The target is an IPExxxVDY family protein.

Target sequence: MAANYLTFCELDEQDYQIIAVHTVLQDYKLAYLLNNDLGFKFKRIVPDLDYVIEGKKAFFSSFEFEDSKNLIDWYLVKNKYKVKNIEGKSVGLFQTEDTFTSSYVYLQPEVKEADFIVKIQGDFSASKLKNLTQQINKIEGIVTAYAVDTVKLNHKEYLIF

Starting binder: SSEYAGLSPGERRRELERLLEQFEEMLKEALQSYEYFKARAGESEEARRELEEYLQFMREFMEDFMEKKRELLQ

The predicted pose of the binder on its target:
């Protein structure tokens, strides 16, 4: 009996779910719409998440909401960071023009199409996850949102906030 | 036309409270966000446009908030 209770609590602490979100929205606008339309209270975490990924400094905006009523910690995190690289230059008679290329580094590369990730830490049923995903998909500016099988992710250490 | 038409007095009070909470949280975030976008604005034309878009978003948010507040207090 005591062992079953402790096992349940340990699993519950490590149990989280991920929604990938592909959107044209800026981070602050997505957070605002989630708060306004779906009743979240996301607040930006300062400073941004700061990692070195593929030898490049990358920064990812993040937002949190402690949902004490439902015992859930919510996170909204940017999945992409645009890195500017100087690559080659055009040379004219009277000008030298640097050509910048942009590449992306990803917090979770297995979901490259996602601009944002919603992390749900706590007991959240499969039916609630499906309903929330459908609600997110109705927000203007959302291209698609879908639940992610976390076994598929290879860099789960970047989801520890 | 009012999106709050048909609300009971109790529902109007709850909605006003929700609106004021959203406004307070947005103000707390606005200082941080402005500093973030302002600090980056000199890095590129894209970063400068991001600051301008954020400021435009804040203006639109303030206008929407004032309109909703006015309607709820009628």
């Amino acid at each position: 009996m005591a062992a079953n209770y402790l096992t349940f609590c340990e699993l519950d602490e490590q149990d989280y779910q991920i929604i990938a979100v592909h959107t044209v929205l800026q981070d602050y606008k997505l957070a605002y719409l989630l708060n306004n339309d779906l009743g979240f209270k996301f607040k930006r975490i300062v400073p941004d998440l700061d990692y070195v990924i593929e030898g490049k400094k990358a920064f990812f905006s993040s937002f949190e909401f402690e949902d004490s009523k439902n015992l859930i910690d919510w996170y909204l995190v940017k999945n992409k960071y645009k890195v500017k690289n100087i690559e080659g230059k055009s040379v004219g008679l009277f000008q030298t023009e640097d050509t910048f290329t942009s590449s992306y580094v990803y917090l979770q590369p297995e979901v490259k199409e996602a601009d944002f990730i919603v992390k749900i830490q706590g007991d959240f049923s499969a039916s609630k996850l499906k309903n929330l995903t459908q609600q997110i998909n109705k927000i203007e500016g959302i291209v698609t949102a879908y639940a992610v099988d976390t076994v598929k992710l290879n860099h789960k250490e970047y989801l520890i906030f | 036309s009012s999106e709050y038409a048909g609300l009971s007095p109790g529902e109007r009070r709850r909605e006003l409270e929700r609106l004021l909470e959203q406004f307070e949280e947005m103000l707390k975030e606005a200082l941080q966000s402005y500093e973030y976008f302002k600090a980056r604005a000199g890095e590129s034309e894209e970063a400068r446009r991001e600051l301008e878009e954020y400021l435009q978003f804040m203006r639109e948010f303030m206008e929407d908030f004032m309109e909703k507040k006015r309607e709820l207090l009628q």

All structures and binding changes described here were computed, not measured.

## Step 1: M26N

What M26N did, basically, was boost predicted binding by a wide margin. In the binder's first helix, Met26 had rested against the target's Tyr32, and the shorter, polar Asn26 kept that contact.

The new interactions appeared nearby. Binder Gln22 settled against target Asn36, while binder Glu29 met target Lys43 and hydrogen-bonded to the backbone of target Arg44. A smaller residue at position 26 may have let this stretch of helix sit more snugly. The edit was carried forward in the working design.

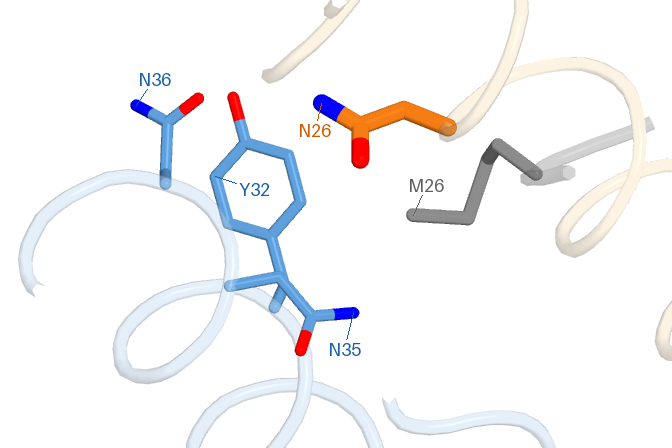
M26N is shown with the old side chain in gray, the new one in orange, and target Tyr32, Asn35 and Asn36 in blue. In every panel, a dashed line is a polar contact in that particular model; the description keeps to bonds found in a majority of the models.

## Step 2: E53T

Due to E53T, the modelled interaction was undermined. Glu53, in the binder's second helix, had formed a hydrogen bond with target Gln26, whereas Thr53 only grazed that residue and target Tyr28. Threonine can hydrogen-bond too, but it probably lacked the reach. A new salt bridge between binder Glu60 and target Lys29 did not make up the difference, and Glu53 stayed.

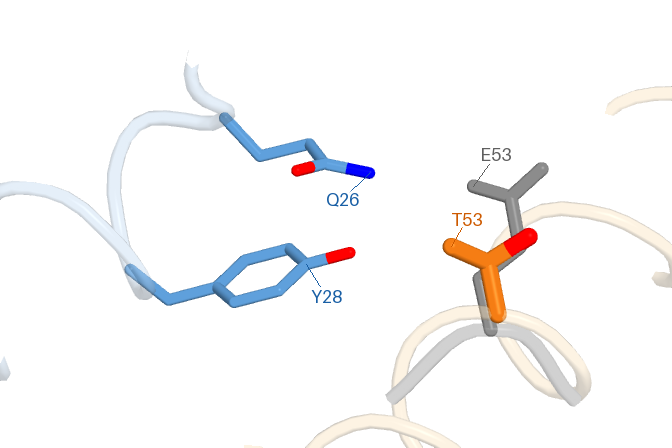
E53T is shown beside target Gln26 and Tyr28.

## Step 3: F61E

With F61E in place, the target was predicted to be engaged far less well than by the working design. Glu61, in the binder's second helix, still lay against target Tyr32, as Phe61 had. Elsewhere, binder Gln32 gained contact with target Lys43, but binder Glu29 lost its hydrogen bond to the backbone of target Arg44.

Keeping a contact does not mean keeping its value. Shielding a carboxylate from water is costly, which likely made glutamate a poor neighbour for the tyrosine ring. The edit was dropped.

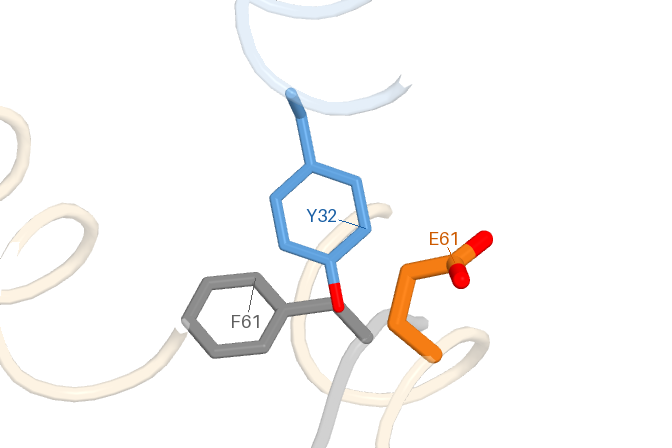
F61E is shown next to target Tyr32.

## Step 4: E29M/F37W

E29M/F37W sharply reduced predicted binding. In the binder's first helix, Glu29 had touched target Lys43 and bonded to the backbone of target Arg44, while Phe37 had leaned on target Tyr28. The variant could not be placed reliably on the target, so its contacts are unknown. Methionine removed a polar group and tryptophan added bulk, but the two effects could not be separated. Neither edit was kept.

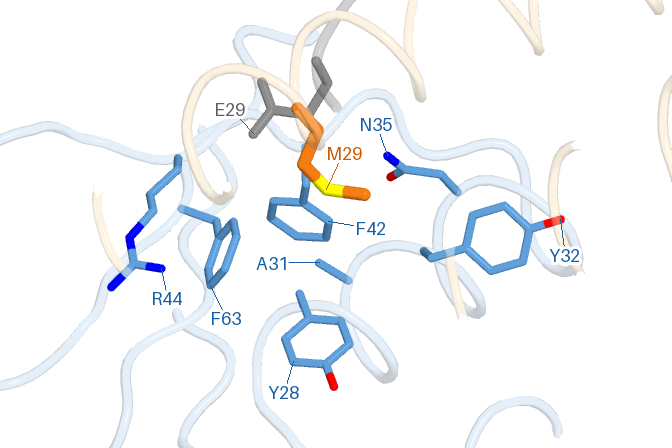
E29M is shown among target residues including Ala31, Tyr32, Phe42, Arg44 and Phe63.

## Step 5: E29L

E29L badly undermined the computed interaction. Binder Leu29 gave up the glutamate's contacts with target Lys43 and Arg44 and instead nestled against target Ala31 and Phe63. Binder Asn26 gained a hydrogen bond to target Asn35, while binder Gln22 no longer packed against target Asn36. Leucine thus found nonpolar partners, but apparently gained too little from them to repay what was lost. Glu29 was retained.

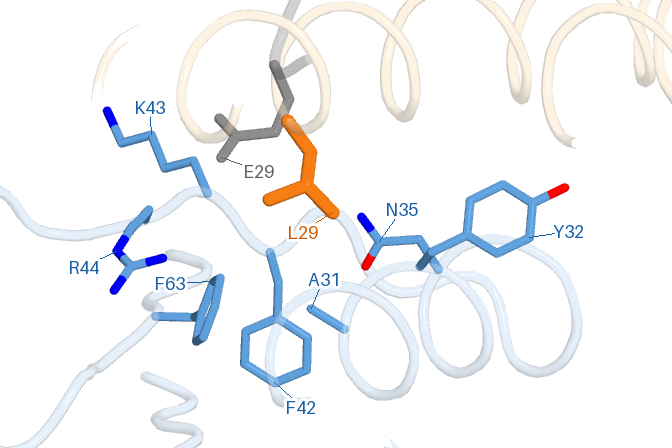
E29L is shown with target residues including Ala31, Lys43, Arg44 and Phe63.

## Step 6: F61I

With F61I in place, the target was engaged about as well as by the working design, according to the prediction. Binder Ile61 sat against target Tyr32, as the phenylalanine had. Set beside F61E, this suggests that the position needs a hydrophobic side chain, though not necessarily an aromatic one. The working design kept Phe61.

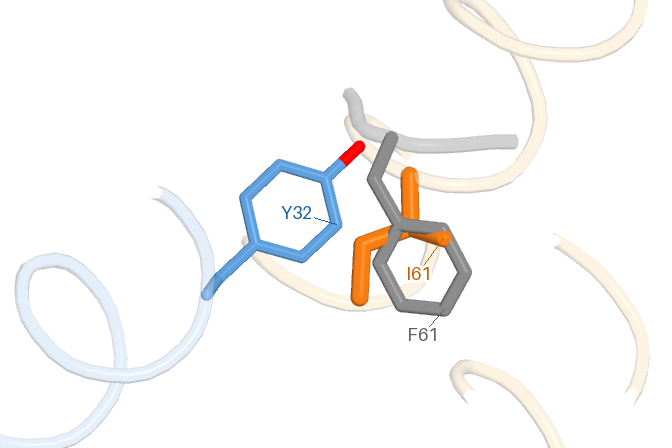
F61I is shown beside target Tyr32.

## Step 7: E29S

The effect of E29S was to reduce predicted binding. Binder Ser29 still touched target Lys43, but its hydrogen bond went to the target backbone at Phe42 instead of Arg44. Binder Tyr36 also picked up a contact with target Asp48. Keeping a backbone bond may explain why serine cost less than leucine, although so small a side chain offers little surface for packing. The edit was set aside.

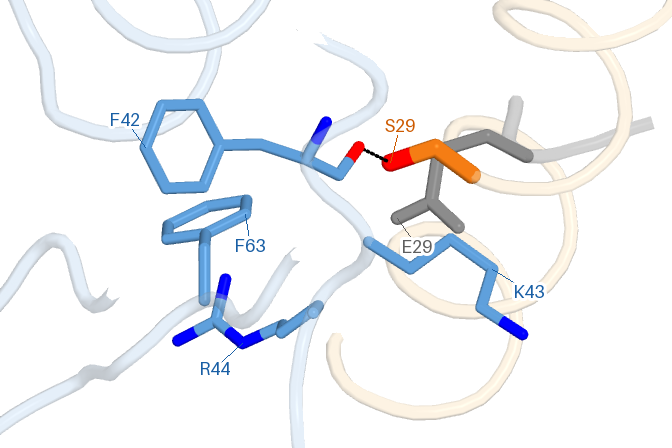
E29S is shown with target Phe42, Lys43, Arg44 and Phe63.

## Step 8: Y54Q

Due to Y54Q, the modelled interaction was severely weakened. Tyr54, in the binder's second helix, had lain against target Tyr28, a ring that binder Phe37 and Phe57 also contacted in the starting design. With Gln54, no trustworthy arrangement of the complex emerged. A flexible, polar amide was probably a poor substitute for a broad ring in this aromatic cluster, and Tyr54 stayed.

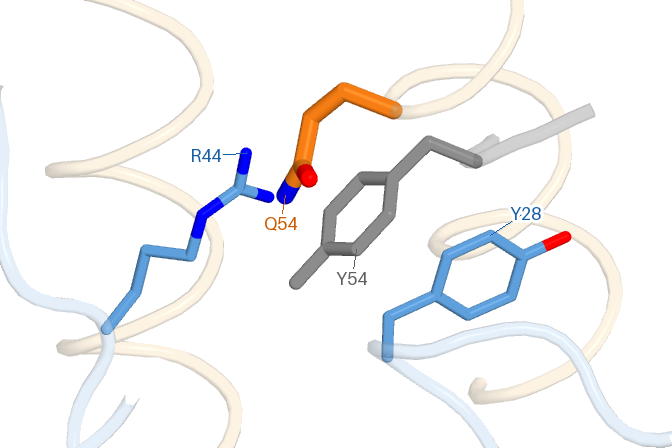
Y54Q is shown with target Tyr28 and Arg44.

## Step 9: Y36F/Y54R

With Y36F/Y54R, predicted engagement fell far below that of the working design. Tyr36, in the binder's first helix, had rested on the target's loop residues Arg44 and Val46, and binder Tyr54 on target Tyr28. The variant's placement was too uncertain to read contacts from.

Y36F removed only a hydroxyl, whereas Y54R put a charge into the aromatic cluster. The previous step makes the arginine a reasonable suspect, but it does not clear the phenylalanine. Both edits were discarded.

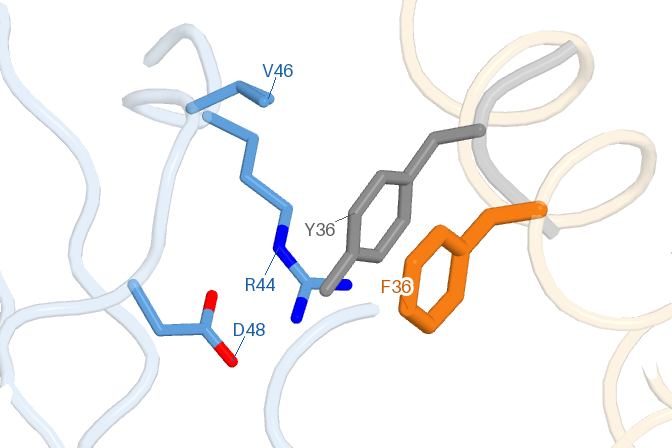
Y36F is shown near target Arg44, Val46 and Asp48.

## Step 10: Q22Y/E53Q

What Q22Y/E53Q did was greatly reduce expected binding. Gln22, in the binder's first helix, had touched target Asn36 and hydrogen-bonded to both its side chain and its backbone. Binder Glu53 had bonded to target Gln26.

The variant had no dependable binding geometry. Tyrosine cannot reproduce an amide's arrangement of donor and acceptor, and glutamine lacks glutamate's charge, so either edit could have contributed. Neither was carried forward.

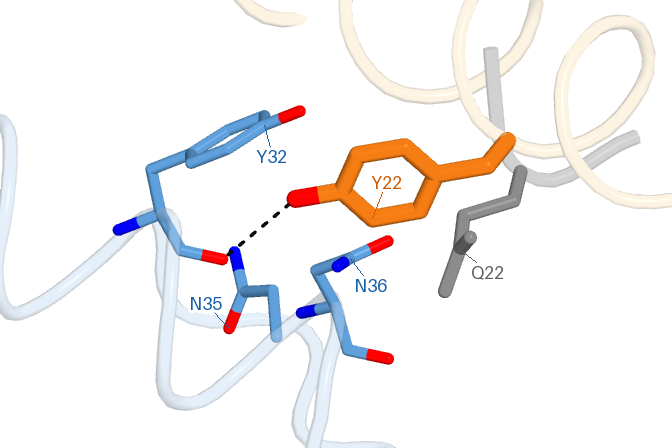
Q22Y is shown with target Tyr32, Asn35 and Asn36.

## Step 11: Q22Y/Y54L

Q22Y/Y54L heavily undermined the predicted interaction. The binder lost both the amide that had bonded to target Asn36 and the ring that had met target Tyr28, and its position on the target became uncertain. Q22Y had now appeared in two poorly rated pairs, but each also altered another contact residue, so its own cost remained unknown. The working design was unchanged.

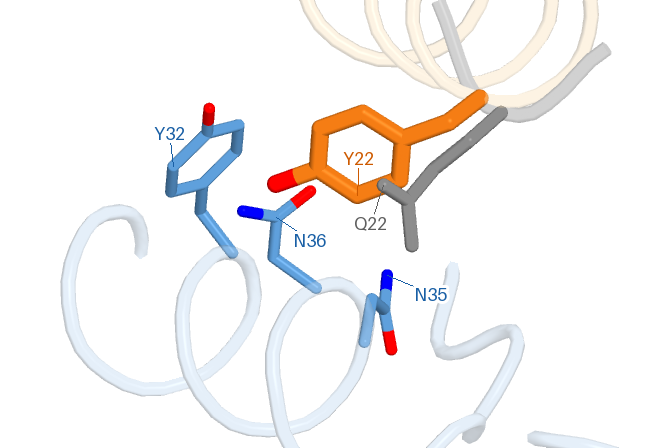
Q22Y is shown near target Tyr32, Asn35 and Asn36, with the variant laid onto the earlier design's pose.

## Step 12: Y54M

With Y54M in place, the target was expected to be held far less well than by the working design. No convincing complex was obtained to show whether binder Met54 could still reach target Tyr28. Methionine is hydrophobic, yet like glutamine it brought a large loss. Tyrosine's flat shape, or perhaps its hydroxyl, therefore seemed to matter beyond simple greasiness. Tyr54 was kept.

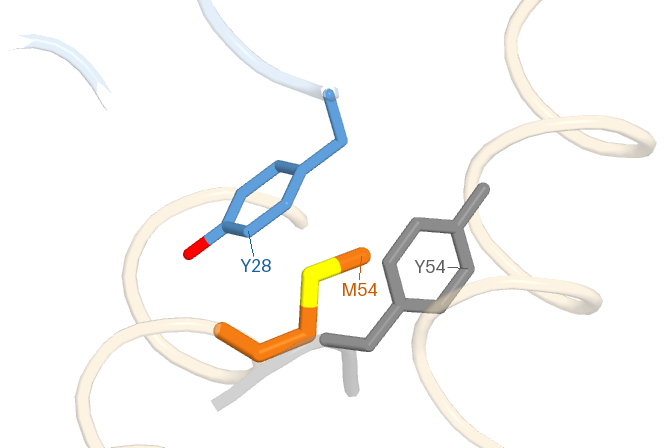
Y54M is shown next to target Tyr28.

## Step 13: Y36D

Y36D cut predicted binding steeply. Binder Tyr36 had covered target Arg44 and Val46, and with Asp36 the binder found no reliable position. An acid near an arginine can look attractive, but aspartate is short and offers little surface to a valine or to arginine's hydrocarbon stem. Losing that packing was the likely problem, and the edit was dropped.

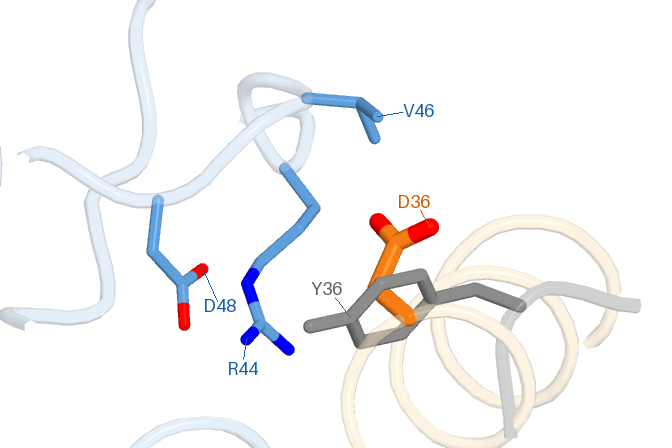
Y36D is shown with target Arg44, Val46 and Asp48.

## Step 14: E29F

Due to E29F, the modelled interaction was reinforced. In place of the glutamate's contact with target Lys43 and its bond to the Arg44 backbone, binder Phe29 fitted among target Tyr28, Ala31, Tyr32, Phe42 and Phe63. Binder Gln32 also came to rest against target Arg44.

Leucine had reached only part of this largely aromatic patch. The bigger ring spanned helix, loop and strand residues of the target, plausibly burying enough surface to outweigh the lost hydrogen bond. E29F joined M26N in the working design.

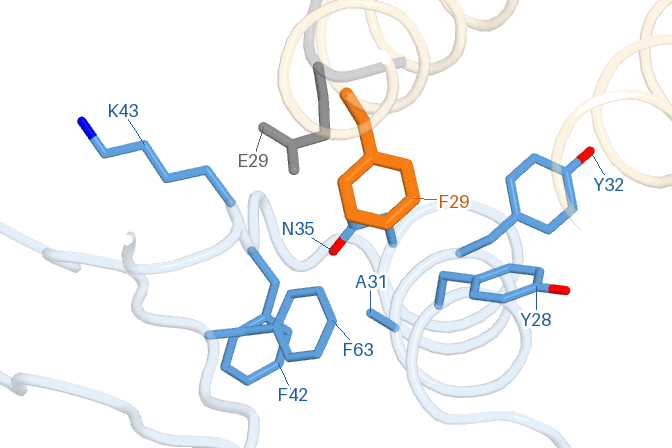
E29F is shown among target residues including Tyr28, Ala31, Tyr32, Phe42 and Phe63.

## Step 15: E25Y

With E25Y in place, computed engagement was far poorer than for the updated working design. Glu25, in the binder's first helix, had only brushed target Lys41. Tyr25 packed against that lysine and hydrogen-bonded to its backbone, and binder Gln22 gained a bond to the backbone of target Asn36.

However, binder Asn26 lost its hydrogen bond to target Asn36, and binder Phe29 gave up target Tyr28 and Tyr32 while picking up Lys43. The bulky tyrosine may have made its own contacts at the price of shifting more valuable neighbours. Glu25 stayed.

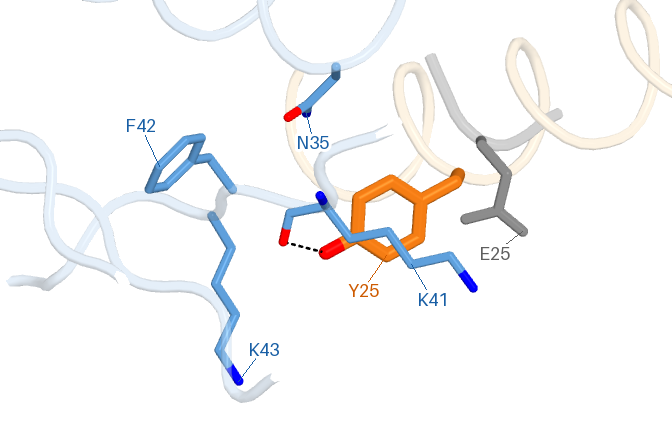
E25Y is shown with target Asn35, Lys41, Phe42 and Lys43.

## Step 16: S33V/E67R

What S33V/E67R did was boost predicted binding. In the binder's first helix, Ser33 had only skimmed target Arg44 and Phe63, and Val33 touched these and target Tyr28 just as lightly. Position 67, in the binder's second helix, had no lasting target contact before or after. Elsewhere, binder Gln22 gained hydrogen bonds to the side chain and backbone of target Asn36, and binder Gln32 met target Lys43.

The edited residues' own contacts do not explain the gain, and neither edit can be credited alone. Both were kept.

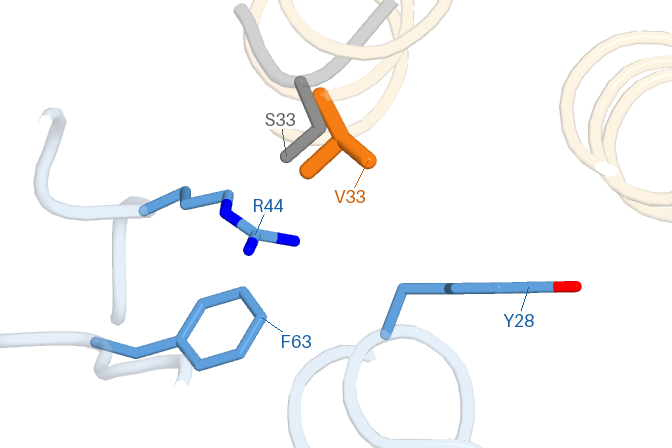
S33V is shown with target Tyr28, Arg44 and Phe63.

## What the predictions favor

The best design overall carried M26N/E29F/S33V/E67R. It was predicted to bind far better than the starting binder, with a confidently modelled interface.

Final binder: SSEYAGLSPGERRRELERLLEQFEENLKFALQVYEYFKARAGESEEARRELEEYLQFMREFMEDFMRKKRELLQ

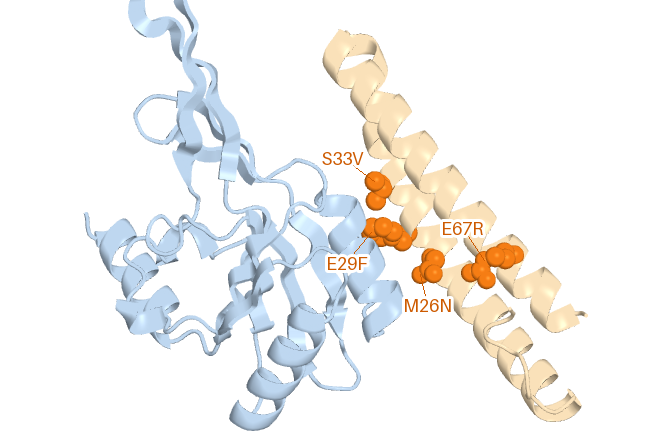
The whole final complex is shown with the target in pale blue, the binder in pale orange, and side chains that differ from the start as orange spheres.

The predictions favor an aromatic core around the target's Tyr28 and Tyr32. Binder Phe37, Tyr54 and Phe57 meet Tyr28, with Phe57 also reaching target Lys29 and Tyr32. Binder Phe29 covers target Ala31, Tyr32, Phe42 and Phe63, and binder position 61 accepts either phenylalanine or isoleucine against Tyr32.

Around that core, they favor polar groups with suitable reach. Binder Gln22 and the compact Asn26 bond to target Asn36, binder Glu53 bonds to target Gln26, and binder Gln32 and Tyr36 both pack against and bond to target Arg44.

On the binder, the predictions argue against methionine at 26, leucine or serine at 29, an acid at 36 or 61, threonine at 53, and giving up the ring at 54. They also disfavor tyrosine at 25, where added contact at the rim came with lost contact in the core.